User: The target is a glutaredoxin domain-containing protein from Bacillaceae.

Target sequence: MNQREVQVYISSNCKECDDLLHFLDKKNVKYISKNTSRNKSYLKEIQEENVYVTPVVKAYGNWILGFQEDQLSDVLGL

Starting nanobody, numbered sequentially along its chain: QVQLVESGGGLVQAGGSLRLSCAASGSSYAGARMGWYRQAPGKQRELVAAINIFGRTDYADSVKGRFTLSRDNAKNTVYLQMNSLKPEDTAVYYCNVRALEDYWGQGTQVTVSS

Predicted starting complex, target first:
């Protein structure tokens, strides 16, 4: 059985990140949040994918840069 | 795996206050959405309040203005301050952590007498 994971990379004091998490919470989405400001290994994870901004969602084989509500809804089937 | 330890429940007169706490331990779920659900006899478990890592809260309409949820991210602990308690708040209160799965505490009884 395949597990599908939603991972959200965030940084401290990030309004767009807060808005994204709020959106996911309202849609009852299960996710792990990874704070790149508090754990540099998370920052390295996204930089290895040539991503230098937060928030970033990794879900179901997709990388979504920024809080892109329509794309996020499409990828997660919301 | 995550372990959740609840405390602070009990018996209180209507109009009184209680403070619930829940500490998460085990795996690294710092930053997970945490909160409280409650279940009264004969009713379904319902959301009471939830808080994200940034401190943004979501409350059930029935508790807005009376309950305040806060979190200490360093301790992976949430606190539910319950004021102006009513008999209809009587329930078992369950701590919840939502990550890739929902994790639940054992429940703590809150009884509000008239």
């Amino acid at each position: 059985m395949n597990q599908r994971e939603v991972q959200v990379y965030i940084s401290s004091n990030c309004k767009e990140c807060d808005d994204l998490l709020h959106f996911l919470d309202k849609k009852n989405v299960k996710y792990i949040s990874k704070n790149t400001s508090r754990n540099k290994s998370y920052l390295k994870e996204i930089q290895e994918e040539n991503v230098y901004v937060t928030p970033v969602v990794k879900a179901y084989g997709n990388w979504i840069l920024g809080f892109q509500e329509d794309q996020l809804s499409d990828v997660l089937g919301l | 795996q995550v372990q959740l330890v609840e405390s602070g429940g009990g018996l209180v007169q209507a109009g009184g206050s209680l403070r619930l706490s829940c500490a998460a331990s085990g795996s690294s779920y710092a930053g997970a959405r945490m909160g409280w659900y409650r279940q009264a006899p004969g009713k379904q478990r319902e959301l009471v309040a939830a808080i994200n890592i940034f401190g943004r809260t979501d409350y059930a309409d029935s508790v807005k203005g009376r309950f305040t949820l806060s979190r200490d991210n360093a301790k992976n602990t949430v606190y539910l301050q319950m004021n102006s308690l009513k008999p209809e708040d009587t329930a078992v209160y369950y701590c919840n952590v939502r990550a890739l799965e929902d994790y639940w505490g054992q429940g703590t009884q809150v009884t509000v007498s008239s």

Model: All structures and outcomes here are computed, not measured, and come from evaluating the interface in predicted complexes.

User: What does A99F do in the binder's CDR3?

Model: The modelled interface deteriorates sharply. In the starting design, Ala99 forms a backbone-to-backbone hydrogen bond with target Tyr31. With phenylalanine there, the binder cannot be placed reliably, so the contacts offer no explanation.

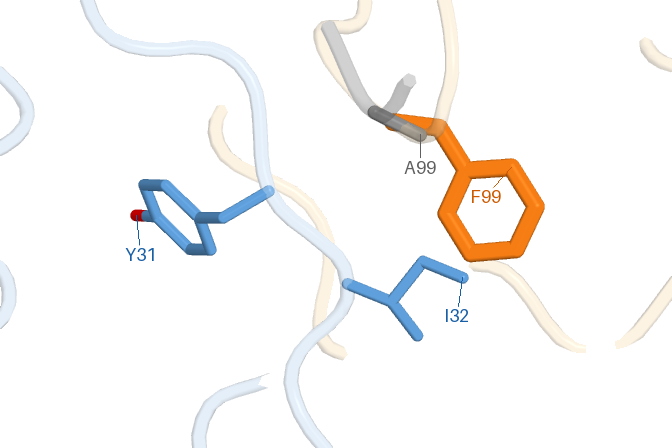
A99F beside target Tyr31 and Ile32, with the old side chain in gray, the new one in orange and target residues in blue. The close-ups each come from a single predicted structure, whose polar contacts are dashed; the text goes by what most predictions agree on, which may be fewer bonds.

User: What about F54V/A99T?

Model: The calculation strongly disfavors it. Phe54, in CDR2, originally rests against target Ile10, Cys17, Asp18 and Leu21. Valine offers that largely nonpolar patch less surface, while threonine adds a branch beside the backbone bond at binder position 99. No dependable binding mode emerges, and the two effects cannot be separated.

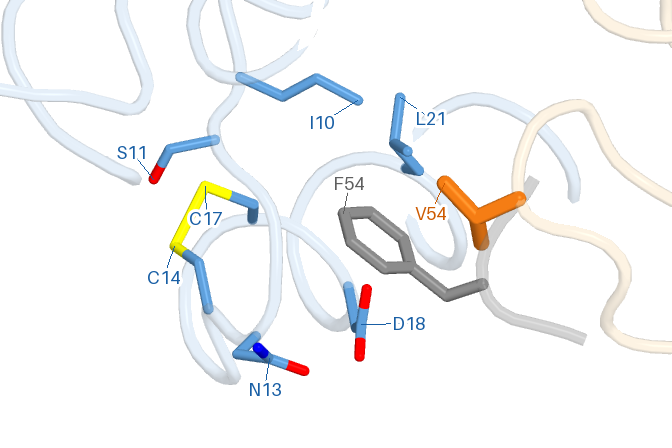
F54V with target Ile10, Cys17, Asp18 and Leu21.

User: And A99D?

Model: The modelled interaction gets much weaker. A charged side chain replaces alanine's methyl group where the binder's backbone meets target Tyr31, but the resulting complex is too uncertain to show what goes amiss.

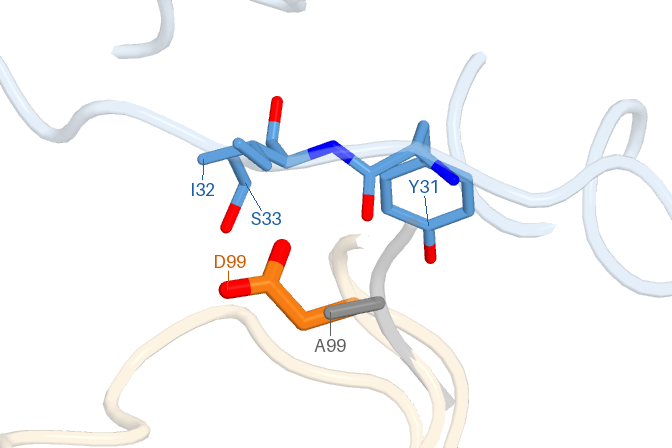
A99D laid onto the earlier pose, near target Tyr31, Ile32 and Ser33.

User: How does F54A fare?

Model: The modelled interaction is about as strong as before, and the starting design remains the current lead. The binder sits differently, however: Ala54 lies against target Gln68, away from the patch the ring covers. The tie therefore does not show that the ring is dispensable in the original arrangement.

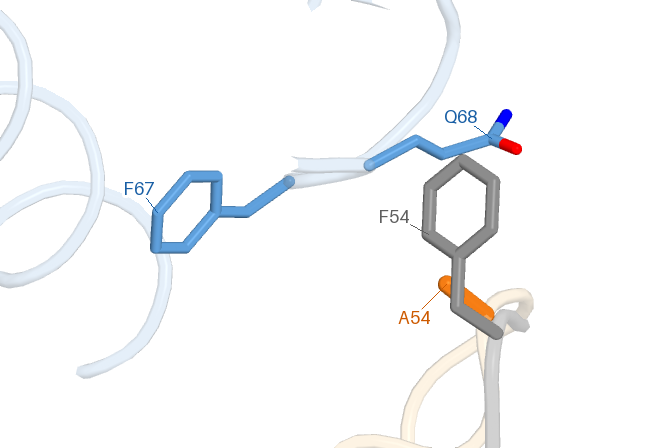
F54A near target Phe67 and Gln68, with the old binder laid onto the new pose.

User: What happens next door, with I53G?

Model: The modelled interface deteriorates greatly. Ile53 only grazes target Ile10 and Leu21, yet with glycine, which keeps no consistent contact, the binder shifts and its Arg56 stops resting against target Asp18. Glycine makes a backbone more flexible, so a side chain here may help hold CDR2 in shape.

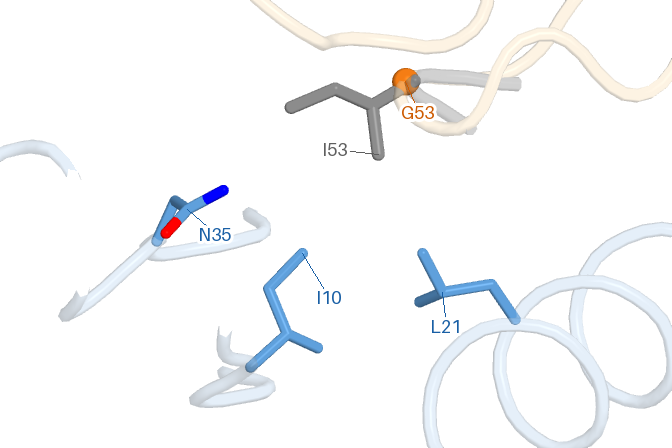
I53G with target Ile10, Leu21 and Asn35.

User: What does E101W do in CDR3?

Model: It is heavily disfavored by the calculation. Glutamate and tryptophan both merely brush target Lys30, so the contacts do not explain the drop. Trading a negative charge for a bulky ring near that lysine may contribute.

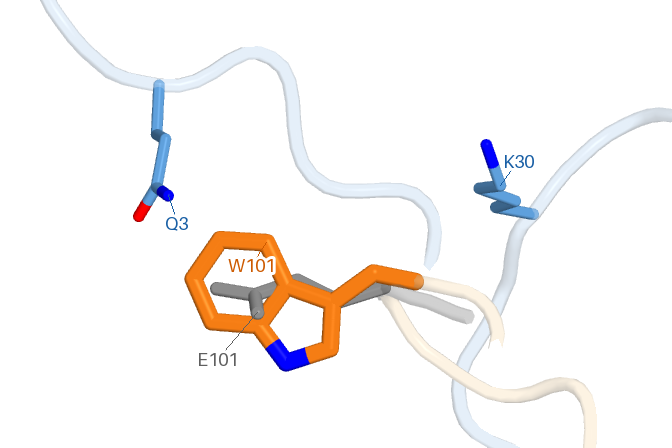
E101W with target Gln3 and Lys30.

User: And F54L/A99F together?

Model: The modelled interaction becomes far weaker. With no trustworthy placement, neither the packing at binder position 54 nor the backbone bond to target Tyr31 can be confirmed. A99F alone has a similar result, so this variant says little about leucine.

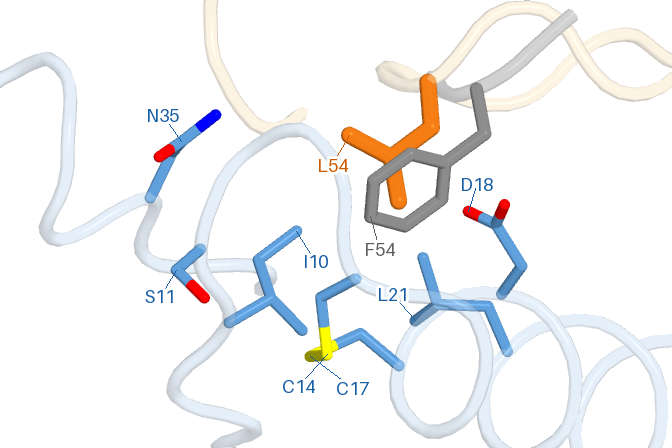
F54L with target Ile10, Cys17, Leu21 and Asn35.

User: What comes of N52D/L100K?

Model: The calculation disfavors this pair by a wide margin. In the current lead, Asn52 hydrogen-bonds to target Asp18, and Leu100 lies against target Glu5, Tyr31 and Ile32. Asp52 would put an acid beside another acid, and Lys100 would bring charge into a packing role. Either could hurt, but the variant has no reliable pose and neither substitution is isolated.

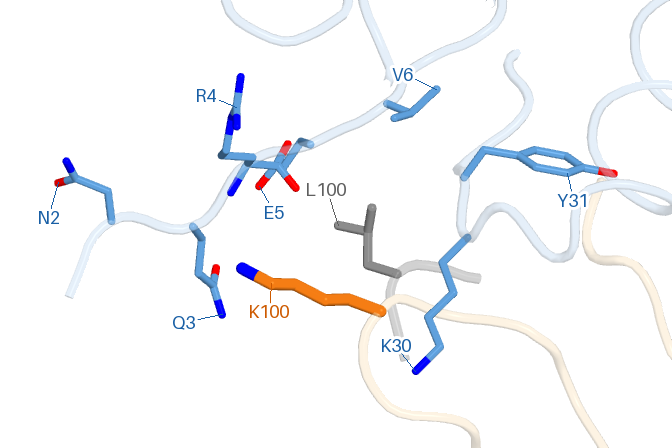
L100K laid onto the earlier pose, near target Arg4, Glu5, Lys30 and Tyr31.

User: How about R98Q?

Model: The modelled interface deteriorates. Arg98, in CDR3, hydrogen-bonds to target Asn28 and leans on Lys30, whereas the shorter glutamine only skims target Asp25 and Lys30. Target Tyr31 also loses its backbone bond with binder Ala99 and its packing with Leu100, suggesting that arginine's reach anchors this stretch of the loop.

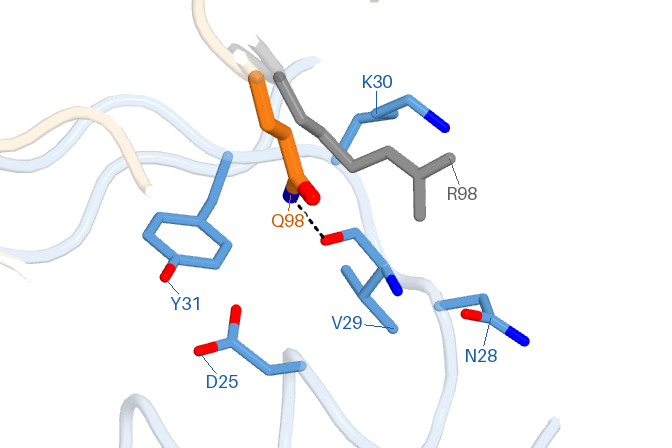
R98Q with target Asp25, Asn28, Lys30 and Tyr31.

User: What does F54L do by itself?

Model: The modelled interaction gets weaker. Leucine still meets target Ile10, Cys17, Asp18 and Leu21, but binder Asn52 loses its hydrogen bond to Asp18. In this pose, the flat ring may position CDR2 better than a branched side chain does.

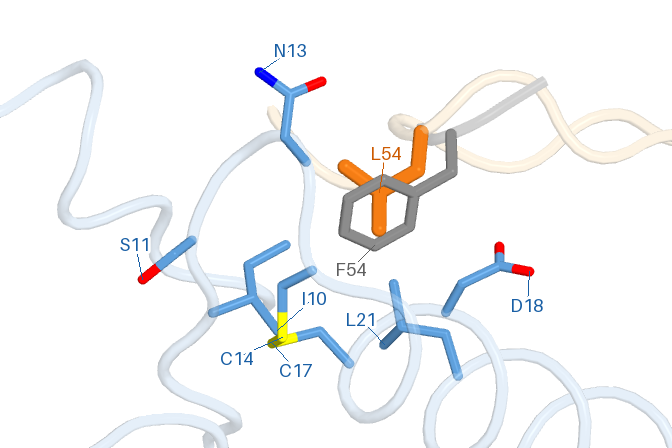
F54L with target Ile10, Cys17, Asp18 and Leu21.

User: What about I53V/A99D?

Model: The modelled interface improves, and this variant becomes the current lead. Val53 keeps isoleucine's light touch on target Ile10 and Leu21 and adds one on Ser33, while Asp99 retains the backbone bond to target Tyr31. These small differences hardly explain the gain. Since A99D alone is strongly disfavored, its effect evidently depends on binder position 53. What I53V would do alone is unknown.

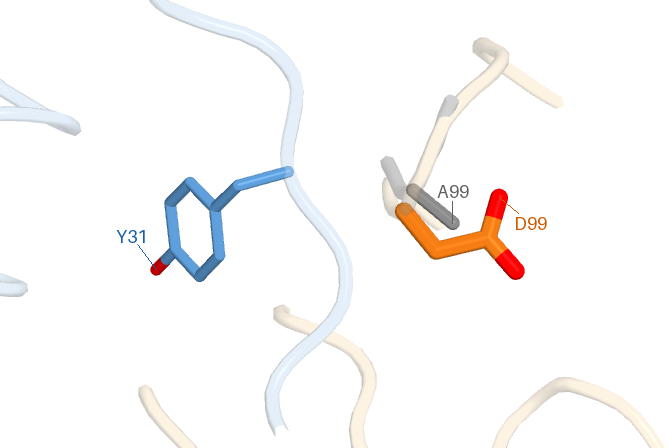
A99D beside target Tyr31.

User: With those two carried forward, what does R56L do?

Model: It makes the modelled interaction much weaker. Arg56, in CDR2, forms salt bridges with target Asp18 and Asp19 and lies against His22, despite the target's positive Lys15 nearby. Leucine cannot pair with those helix acids, which probably explains why no credible pose remains.

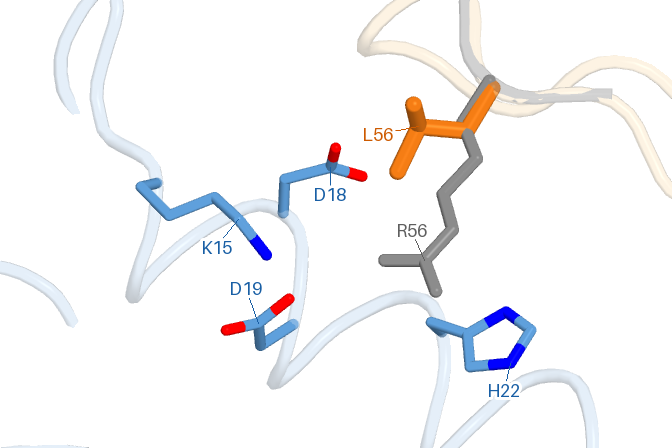
R56L laid onto the earlier pose, near target Lys15, Asp18, Asp19 and His22.

User: And N52L?

Model: The modelled interface deteriorates severely. Leucine is close to asparagine in size but its side chain cannot hydrogen-bond to target Asp18, and the binder's placement becomes uncertain. A need for a hydrogen-bond donor here would also fit the earlier variant containing N52D.

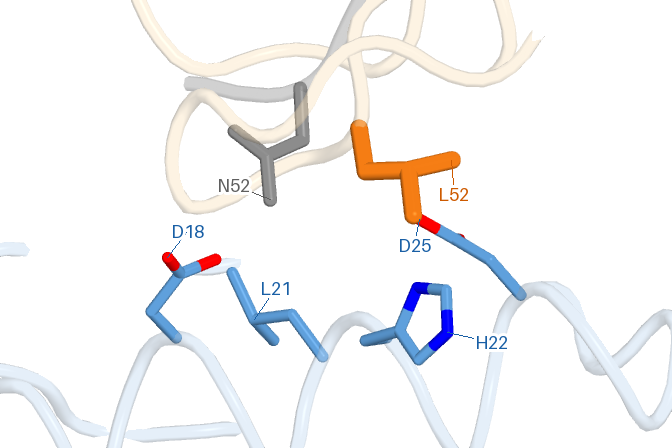
N52L laid onto the earlier pose, near target Asp18, Leu21, His22 and Asp25.

User: What is the effect of D99N?

Model: The modelled interaction is essentially unchanged, so the current lead keeps Asp99. Both residues bond to target Tyr31 through the backbone, which suggests that the negative charge matters little here.

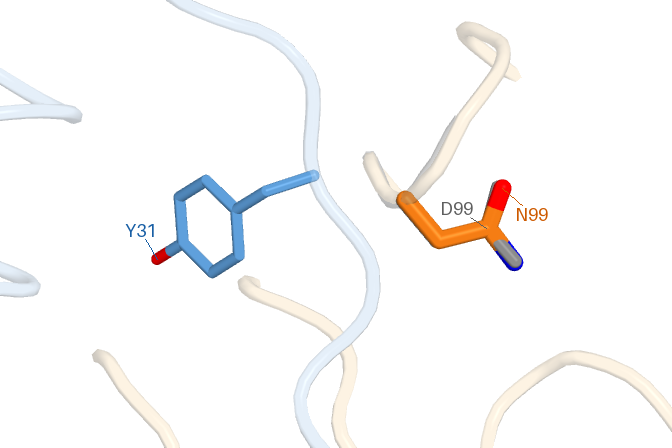
D99N beside target Tyr31.

User: How does D58L fare in CDR2?

Model: It is favored by the calculation and joins the current lead. Asp58 forms a salt bridge with target Lys26 in the starting design, but by now scarcely reaches it. Leucine settles against target His22, Asp25 and Lys26, plausibly using the ring and carbon segments of these polar helix residues. That appears to outweigh the loss of binder Gly31's backbone bond to target Ser33, Asp99's bond to target Tyr31 and Leu100's packing against target Glu5.

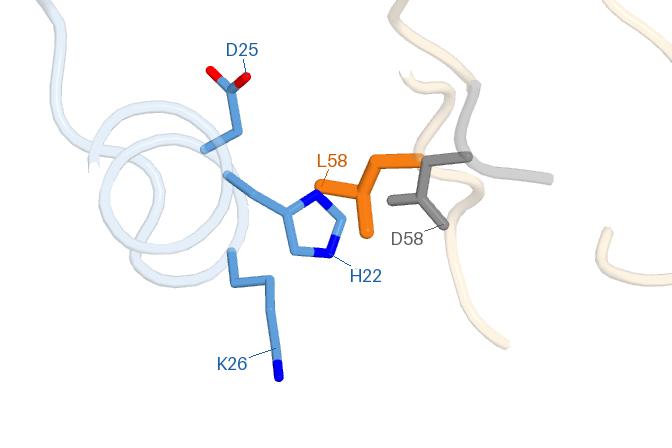
D58L with target His22, Asp25 and Lys26.

User: What does E101D do on that background?

Model: The modelled interaction gets stronger, making this the current lead. Glu101 has a salt bridge with target Arg4 at this stage, which the shorter aspartate gives up for a glancing contact with target Lys30. Elsewhere, binder Gly31 regains its bond to target Ser33, Arg33 packs against target Asp25 and Arg98 bonds to target Asn28, although Arg56 loses a hydrogen bond to target His22. The benefit seems indirect, perhaps from better seating of the loops.

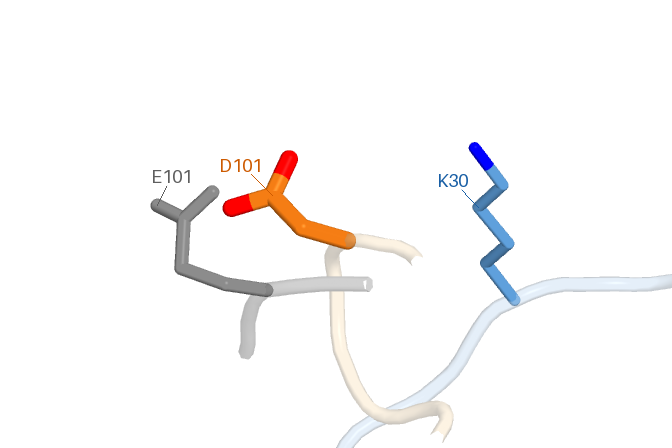
E101D near target Lys30, with the old binder laid onto the new pose.

User: What about L58N?

Model: The calculation strongly disfavors it. Leu58 covers target His22, Asp25 and Lys26, while the similarly sized but polar asparagine leaves the binder without a well-defined placement. Together with leucine's advantage over aspartate, this points to a preference for nonpolar surface here.

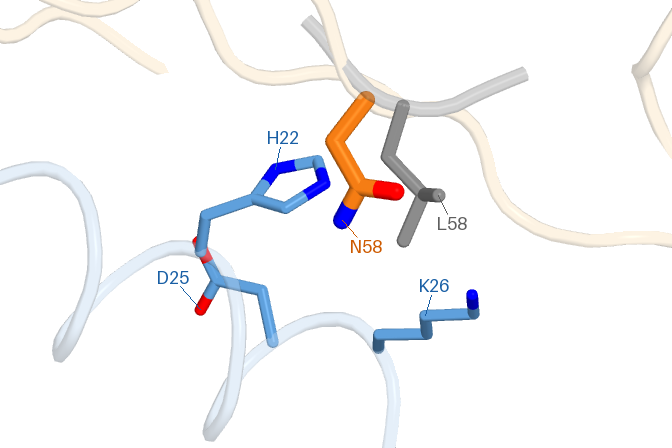
L58N with target His22, Asp25 and Lys26.

User: And R56K?

Model: The modelled interface deteriorates markedly. Arg56 lies against target Asp18 and His22 and pairs with Asp19. Lysine preserves the charge, yet yields no reliable complex. As leucine also fares poorly, the site probably depends on arginine's reach and its flat guanidinium group, which can both pack and donate several hydrogen bonds.

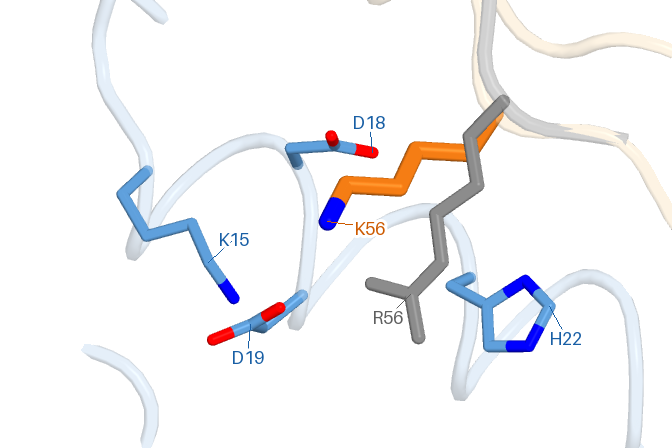
R56K laid onto the earlier pose, near target Lys15, Asp18, Asp19 and His22.

User: Which design comes out best overall?

Model: The one carrying I53V/D58L/A99D/E101D. Its modelled interaction is far stronger than the starting design's, and its interface is predicted with confidence.

Final sequence: QVQLVESGGGLVQAGGSLRLSCAASGSSYAGARMGWYRQAPGKQRELVAAINVFGRTLYADSVKGRFTLSRDNAKNTVYLQMNSLKPEDTAVYYCNVRDLDDYWGQGTQVTVSS

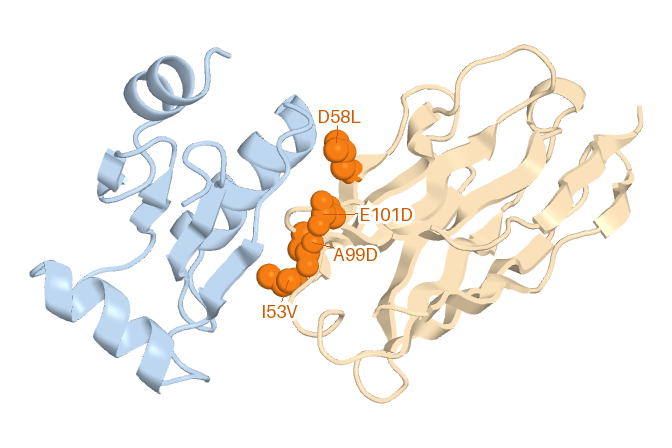
The whole final complex, with the target in pale blue, the binder in pale orange and the side chains that differ from the start as orange spheres.

User: What does this target want from a binder?

Model: The predictions favor a CDR2 that combines polar pairing with nonpolar packing along the target's helix. That means a hydrogen-bond donor, Asn52, for target Asp18; an aromatic Phe54 over target Ile10, Cys17, Asp18 and Leu21; arginine specifically at 56 for target Asp18, Asp19 and His22; and a nonpolar Leu58 against target His22, Asp25 and Lys26.

In the favored CDR3, the long Arg98 reaches target Asn28 and Lys30, and the backbone at 99 pairs with target Tyr31. Aspartate and asparagine serve about equally at 99 when binder Val53 is present, and the shorter acid is preferred at 101. The best model also keeps Leu100 against target Glu5, Tyr31 and Ile32, salt bridges from Asp102 to target Lys30 and from Arg33 to target Asp25, and Gly31's backbone bond to target Ser33, though no variant isolates these.

The calculation argues against glycine at binder position 53, leucine at 52 or 54, leucine or lysine at 56, asparagine at 58, glutamine at 98, tryptophan at 101, and phenylalanine or aspartate at 99 alongside Ile53. It also suggests judging each substitution in context, because similar side chains are not always interchangeable and a residue with little direct contact can affect how the whole binder sits.